The target is a ribosomal protein S18 acetylase RimI-like enzyme from Cyclobacteriaceae.

Target sequence: MTSSNFTFIIREAFPEELLWVHERIPEFPGKASLDFYTERLKHRLFLALVAEKEGELLGFKVGYQSDTADSFYSWMGGVRPEFRNQGIAEALADHQEKWAKEKGFKSVFFKTRNRFPAMIAFGLKRGFKIIEVIPKGSVEDYRVVMNKRL

Starting nanobody binder, numbered sequentially: EVQLVESGGGLVEAGGSLRLSCVASGLTFSKSYSAWFRQVPGQEREFVSHISPGGRSTYYADSVKGRFTISRDNAKNAMYLQMNELKPDDTAVYYCAAVRRVGSELDIEKAMEFWGQGTQVTVSS

Structure prediction before any mutation:
Amino acid sequence: MTSSNFTFIIREAFPEELLWVHERIPEFPGKASLDFYTERLKHRLFLALVAEKEGELLGFKVGYQSDTADSFYSWMGGVRPEFRNQGIAEALADHQEKWAKEKGFKSVFFKTRNRFPAMIAFGLKRGFKIIEVIPKGSVEDYRVVMNKRL
Amino acid sequence: EVQLVESGGGLVEAGGSLRLSCVASGLTFSKSYSAWFRQVPGQEREFVSHISPGGRSTYYADSVKGRFTISRDNAKNAMYLQMNELKPDDTAVYYCAAVRRVGSELDIEKAMEFWGQGTQVTVSS
Repeated sequence: MTSSNFTFIIREAFPEELLWVHERIPEFPGKASLDFYTERLKHRLFLALVAEKEGELLGFKVGYQSDTADSFYSWMGGVRPEFRNQGIAEALADHQEKWAKEKGFKSVFFKTRNRFPAMIAFGLKRGFKIIEVIPKGSVEDYRVVMNKRL
Repeated sequence: EVQLVESGGGLVEAGGSLRLSCVASGLTFSKSYSAWFRQVPGQEREFVSHISPGGRSTYYADSVKGRFTISRDNAKNAMYLQMNELKPDDTAVYYCAAVRRVGSELDIEKAMEFWGQGTQVTVSS
């Protein structure tokens, strides 16, 4: 059933739409609230994106200007399981990086954990470099900070 | 010119049901973000429900979740709010609202460009 011509668009989204997609990604633990998104983005320069096909929301990516000048923090994102491996995560990242460059940011970064090798591999494939490893608890829990110059 | 026209309000006993309608002209709901709000006089306007342009993503205020259903009829360019299990606390003027594109405004109410004139819903005990 999968077509090689799987098409979708990337657009800006309301926090309610970010939450809707978030709730449909089982890897996110616990119950999220609208305030989780609105309080984090409030008073910040941010970009909130969804991927959409024929009205269906497939994934999201949201970030904001960090406290460190000229850096954009890619804070949250994910693709619903049934739509993975269709280039959606890549398209969301491409849009975010292009937008950040146009806004004058010099870099984009994200944070992950050592126990998520797929996320680290994704970052490396996209040209991110590991710039910091912050020890916390076991080695698996070490915080990995990855950065890409724009 | 954009016009949003609500209808279907009225007086209903607690536990009853009503269906509100909003018909748009000058704006296509299937290409817009649209929502229902309500207001009790002397109180701030309250978000009720929102539906995405594609009609697949919906969101409800906690106070109405499970009792209200937002939907759309693209052929009629209409948006609906089915209200079941109505309570006296649901008494308010209900407003239809829409915006063509999302910008940087986080508050969905402040982001709305177009508003209807409202329809009164009164739930008696």

All structures and outcomes here are model predictions, so experiments might show different binding effects.

## Mutant 1

What does R56K/S57R/S104H do to the starting binder?

Prediction: It underperforms badly in silico, with no reliable pose. Originally, CDR2's R56 forms a salt bridge with target E56, S57 rests against target W20 and L57, and CDR3's S104 grazes target F46. Arginine may be too bulky at 57.

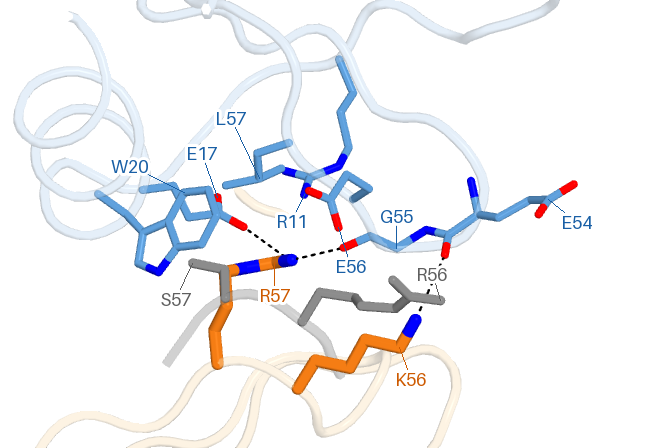
S57R and R56K near target W20, E56 and L57, with old side chains gray, new ones orange and target residues blue. Here and below, any dashes link polar atoms that lie close in one sampled model; some don't hold up in repeat predictions, and the text doesn't count them.

## Mutant 2

How does G54R/S104N/E113D compare with the start?

Prediction: It underperforms in silico. R54 settles against target E54 and G55, while N104 hydrogen-bonds with target E12 and the F46 backbone. D113, like E113, makes no lasting contact. Binder V99 loses target F14, which may outweigh the gains.

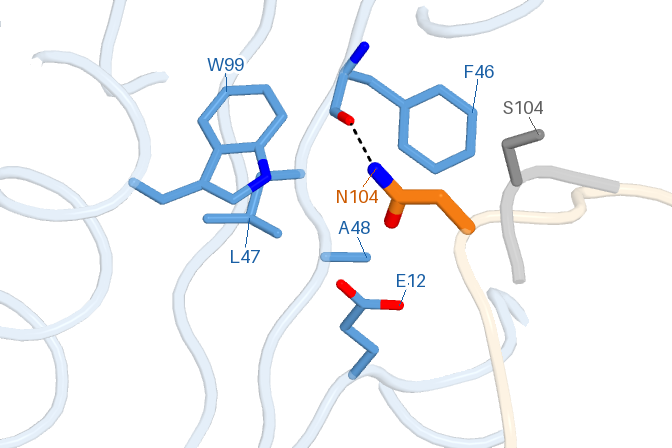
S104N with target E12, F46 and L47.

## Mutant 3

What happens with Y33R/R56Y/Y59N?

Prediction: The mutant falls far behind in silico and cannot be placed reliably. In CDR1, Y33 normally hydrogen-bonds to target R11 and touches F14 and E17, so arginine there could face charge repulsion from R11. The binder also gives up R56's salt bridge and the Y59 ring that covers target E16, L19 and L34.

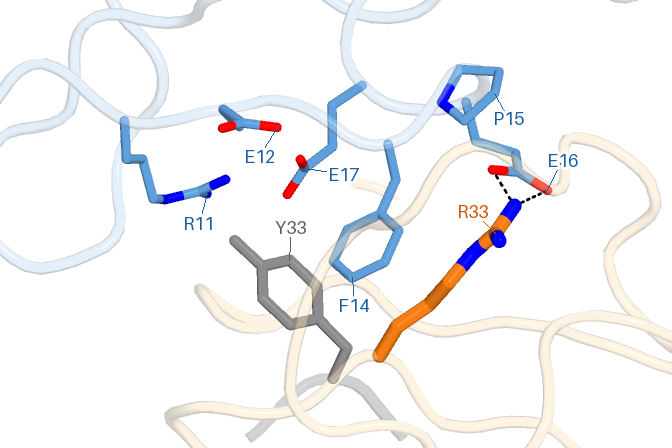
Y33R with target R11, F14 and E17.

## Mutant 4

And S57G/E105R/L106P?

Prediction: This heavily underperforms in silico, leaving the binding mode uncertain. Binder L106 ordinarily nestles among target P15, L41, K42 and F46, while E105 only brushes F14. Proline may distort CDR3, and glycine leaves no side chain facing target W20.

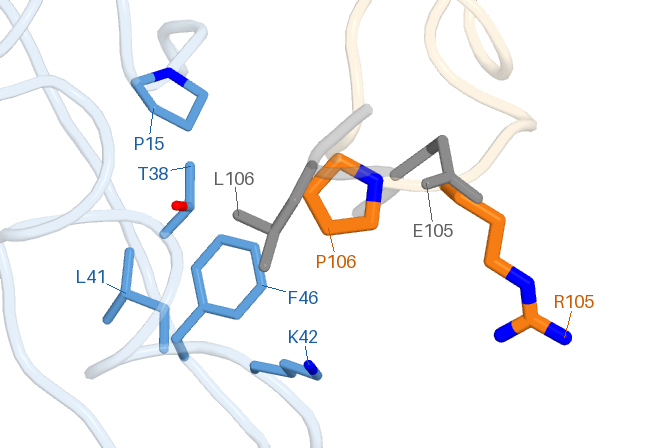
L106P and E105R, overlaid on the earlier pose, near target P15, L41 and F46.

## Mutant 5

Where does S52Y/S104N/E109A land?

Prediction: Far below the start in silico, without a dependable pose. Binder S52 lies just within reach of target E17, and E109 has no regular partner. Since N104 is accommodated in mutant 2, crowding by tyrosine is a plausible cause.

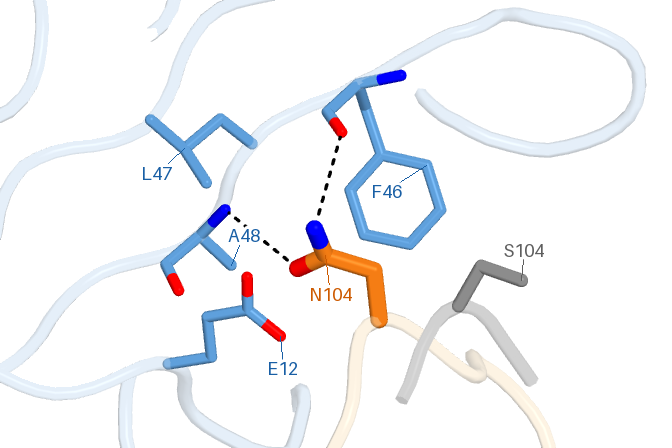
S104N with target E12, F46 and L47.

## Mutant 6

How does G54N/T58K/L106V fare?

Prediction: It underperforms sharply in silico, and its placement is unresolved. Binder G54 and T58 originally only skim the target, near G55 and W20 respectively. Valine at 106 may be too short to fill the space beside target L41 and F46.

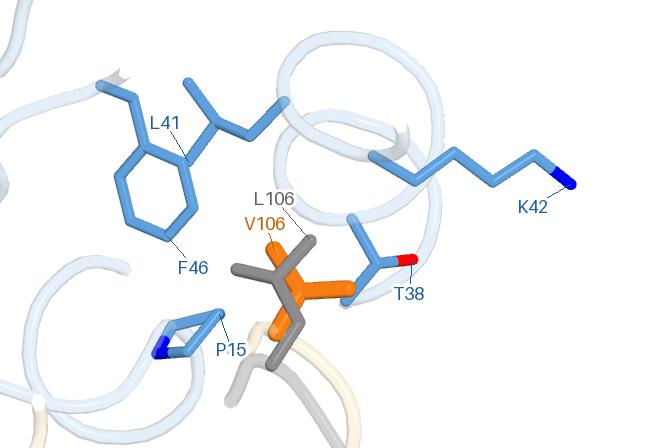
L106V with target P15, L41, K42 and F46.

## Mutant 7

What about R101H/V102P/L106Y, all in CDR3?

Prediction: It strongly outperforms the start in silico and becomes the best design so far. Y106 lies against target T38, K42 and F46, trading leucine's P15 and L41 contacts for T38. P102 keeps valine's contacts with target E12, A13 and F14, while position 101 stays unengaged. Binder P53 also gains target R11. A broader aromatic surface and a stiffer loop may both help, though neither is tested alone.

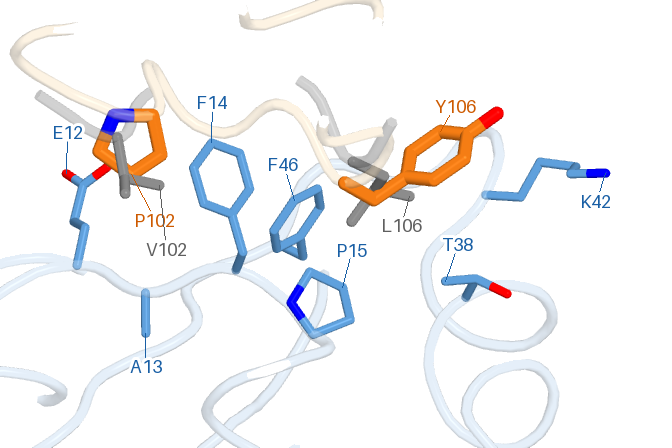
L106Y and V102P with target E12, F14, T38, K42 and F46.

## Mutant 8

What does Y59T/V99P/E105M do to this new design?

Prediction: It underperforms severely in silico, with no trustworthy pose. Threonine probably cannot span target E16, L19 and L34 as tyrosine does, and proline may disturb the contact that binder V99 makes with target F14. The replaced E105 is only peripheral.

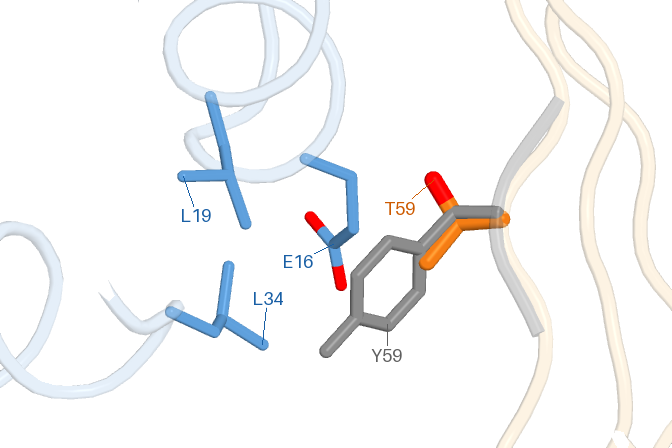
Y59T, overlaid on the earlier pose, with target E16, L19 and L34.

## Mutant 9

How does P53Y/S104R/E105K compare?

Prediction: It trails the best design so far by a wide margin in silico. Y53 retains target R11, and K105 remains peripheral. R104 gains a salt bridge with target E12 and contacts with F46 and W99, but approaches the positive K103. That repulsion, along with binder Y106 losing target T38, may cancel the benefit.

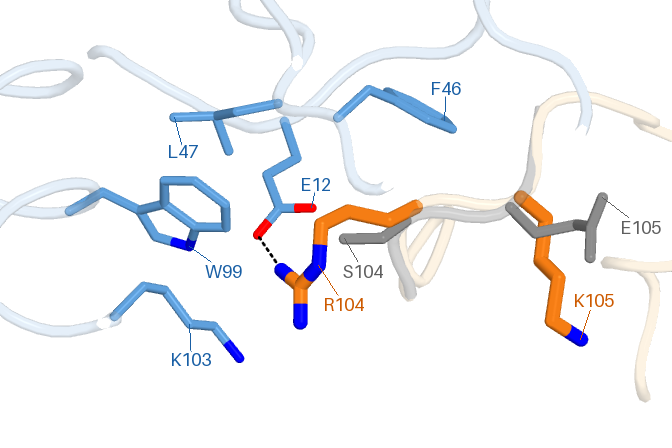
S104R and E105K with target E12, F46, W99 and K103.

## Mutant 10

What follows from R56L/S57T/Y59W in CDR2?

Prediction: The mutant greatly underperforms in silico. L56 loses the salt bridge to target E56, T57 only grazes target W20 and L57, and W59 keeps target E16 but loses L19 and L34. CDR3 gains some contacts and loses another, apparently too little to compensate.

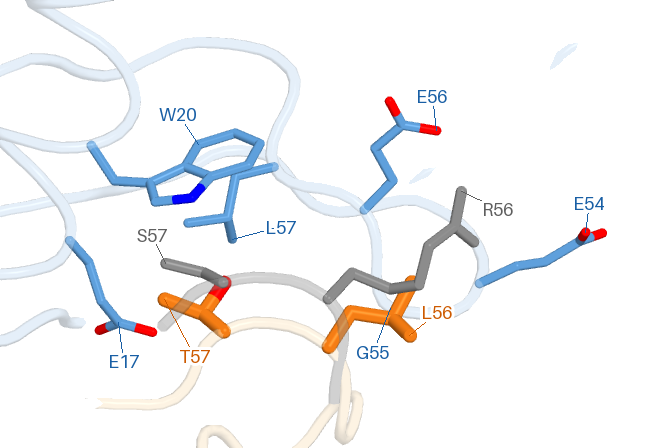
R56L and S57T with target W20, G55, E56 and L57.

## Mutant 11

And R56K/G103N/S104N?

Prediction: It outperforms the best design so far in silico and takes its place. K56 exchanges the salt bridge for a hydrogen bond to the target's E54 backbone, still touching G55 and E56. Positions 103 and 104, previously in faint contact, now bond to target E12 through their backbones, and N104 also bonds to the target's F46 backbone. These bonds may anchor CDR3. K56 and N104 both appear in earlier underperformers, so their companions evidently matter.

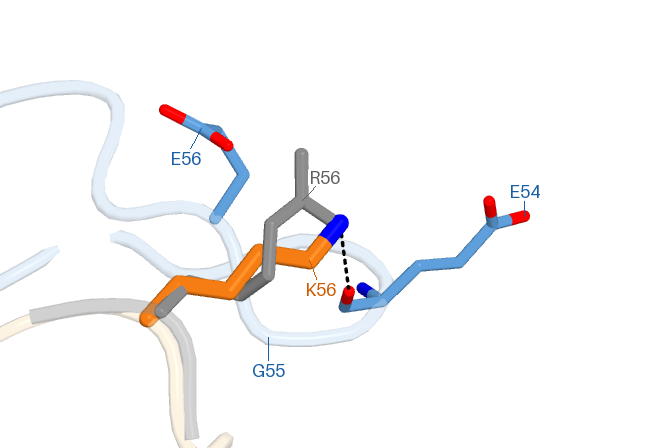
R56K with target E54, G55 and E56.

## Mutant 12

What does G54Q/S57R/Y59K do to the updated design?

Prediction: It underperforms markedly in silico, and no pose is convincing. Glutamine adds bulk near target G55, arginine again replaces the small serine beside target W20, and lysine removes the ring facing target L19 and L34. Those hydrophobic surfaces probably suit charged groups poorly.

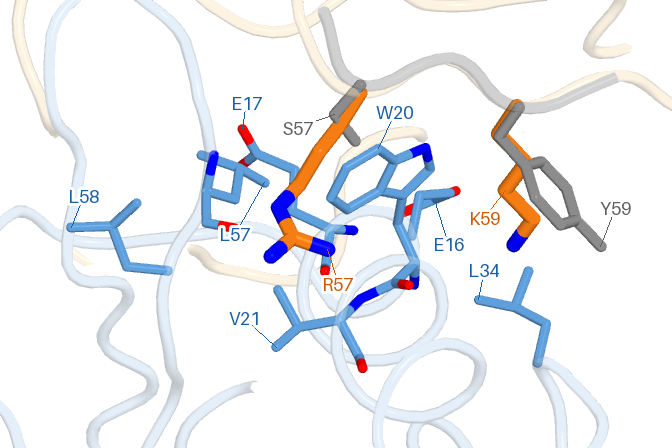
S57R and Y59K, overlaid on the earlier pose, with target E16, W20, L34 and L57.

## Mutant 13

How does P53L/S57T/Y106D fare?

Prediction: Far worse in silico, with no settled placement. Binder Y106 covers target T38, L41, K42 and F46, a largely nonpolar patch that a short, charged aspartate is unlikely to suit. The binder's contacts with target R11 at 53 and W20 at 57 may suffer too.

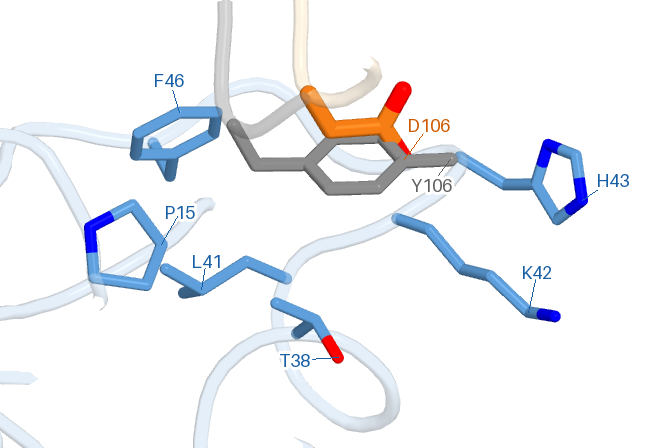
Y106D, overlaid on the earlier pose, with target T38, L41, K42 and F46.

## Mutant 14

What happens with S52T/S57Q/N103G?

Prediction: It underperforms substantially in silico. T52 sits closer against target E17, Q57 retains target W20 and L57, and G103 keeps the backbone bond to target E12. Despite new hydrogen bonds elsewhere, binder Y33, K56 and Y59 lose their packing against target R11, E56 and L19 respectively. Larger side chains may be shifting CDR2, but the contacts do not clearly explain so large a drop.

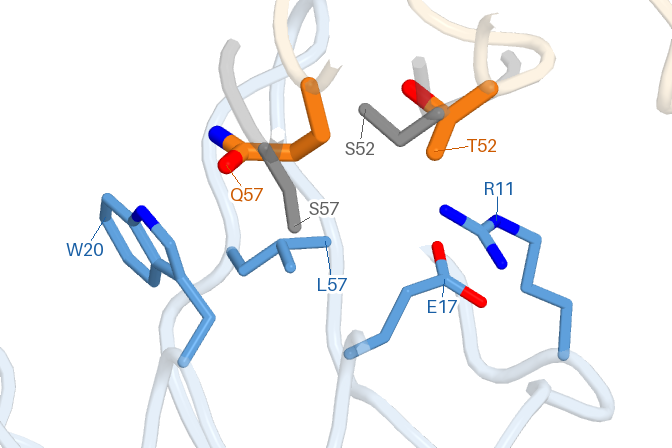
S57Q and S52T with target E17, W20 and L57.

## Mutant 15

Where does Y33L/K56G/M112F land?

Prediction: Far behind the best design so far in silico, lacking a credible pose. Leucine has no hydroxyl to reproduce Y33's hydrogen bonding around target R11 and E12, and glycine cannot reach target E54 as lysine does. Phenylalanine may crowd target F14, which binder M112 touches.

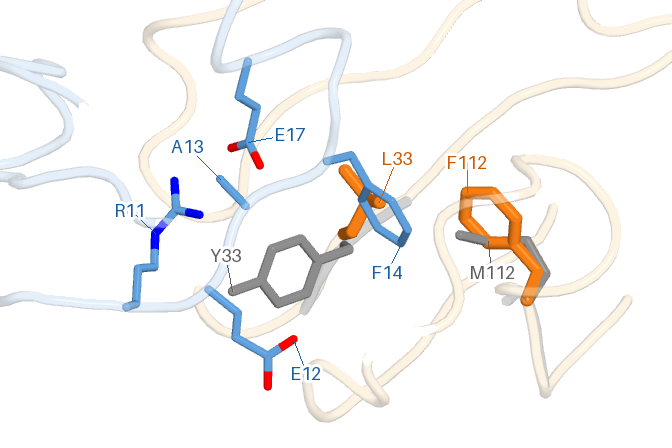
Y33L and M112F, overlaid on the earlier pose, with target R11, E12 and F14.

## What the target wants

The overall best is mutant 11, carrying R56K/R101H/V102P/G103N/S104N/L106Y. It far outperforms the start in silico, with a confidently predicted interface.

Final sequence: EVQLVESGGGLVEAGGSLRLSCVASGLTFSKSYSAWFRQVPGQEREFVSHISPGGKSTYYADSVKGRFTISRDNAKNAMYLQMNELKPDDTAVYYCAAVRHPNNEYDIEKAMEFWGQGTQVTVSS

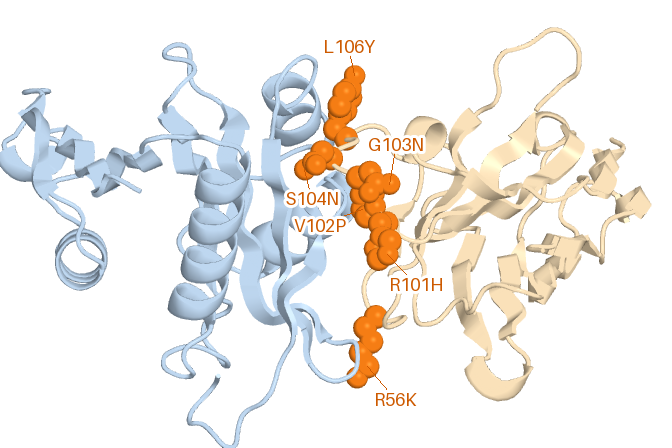
The final complex, with the target pale blue, the binder pale orange and side chains that differ from the start as orange spheres.

Every mutant combines mutations, so individual preferences are inferences. The predictions favor nonpolar binder residues around target F14 (V99, P102, I108, A111 and M112), with tyrosine at 33 bonding to target R11 and E12 and P53 alongside R11. In CDR3, they favor asparagines at 103 and 104, bonding to target E12 and, for N104, the F46 backbone, plus tyrosine at 106 against target T38, L41, K42 and F46. In CDR2, they favor a long positive side chain at 56 near target E54 and E56, a small serine at 57 beside target W20, and tyrosine at 59 over target L19 and L34.

The predictions argue against replacing Y33, S57 or Y59, enlarging positions 52 to 54, shortening or charging position 106, and placing a positive charge near target K103.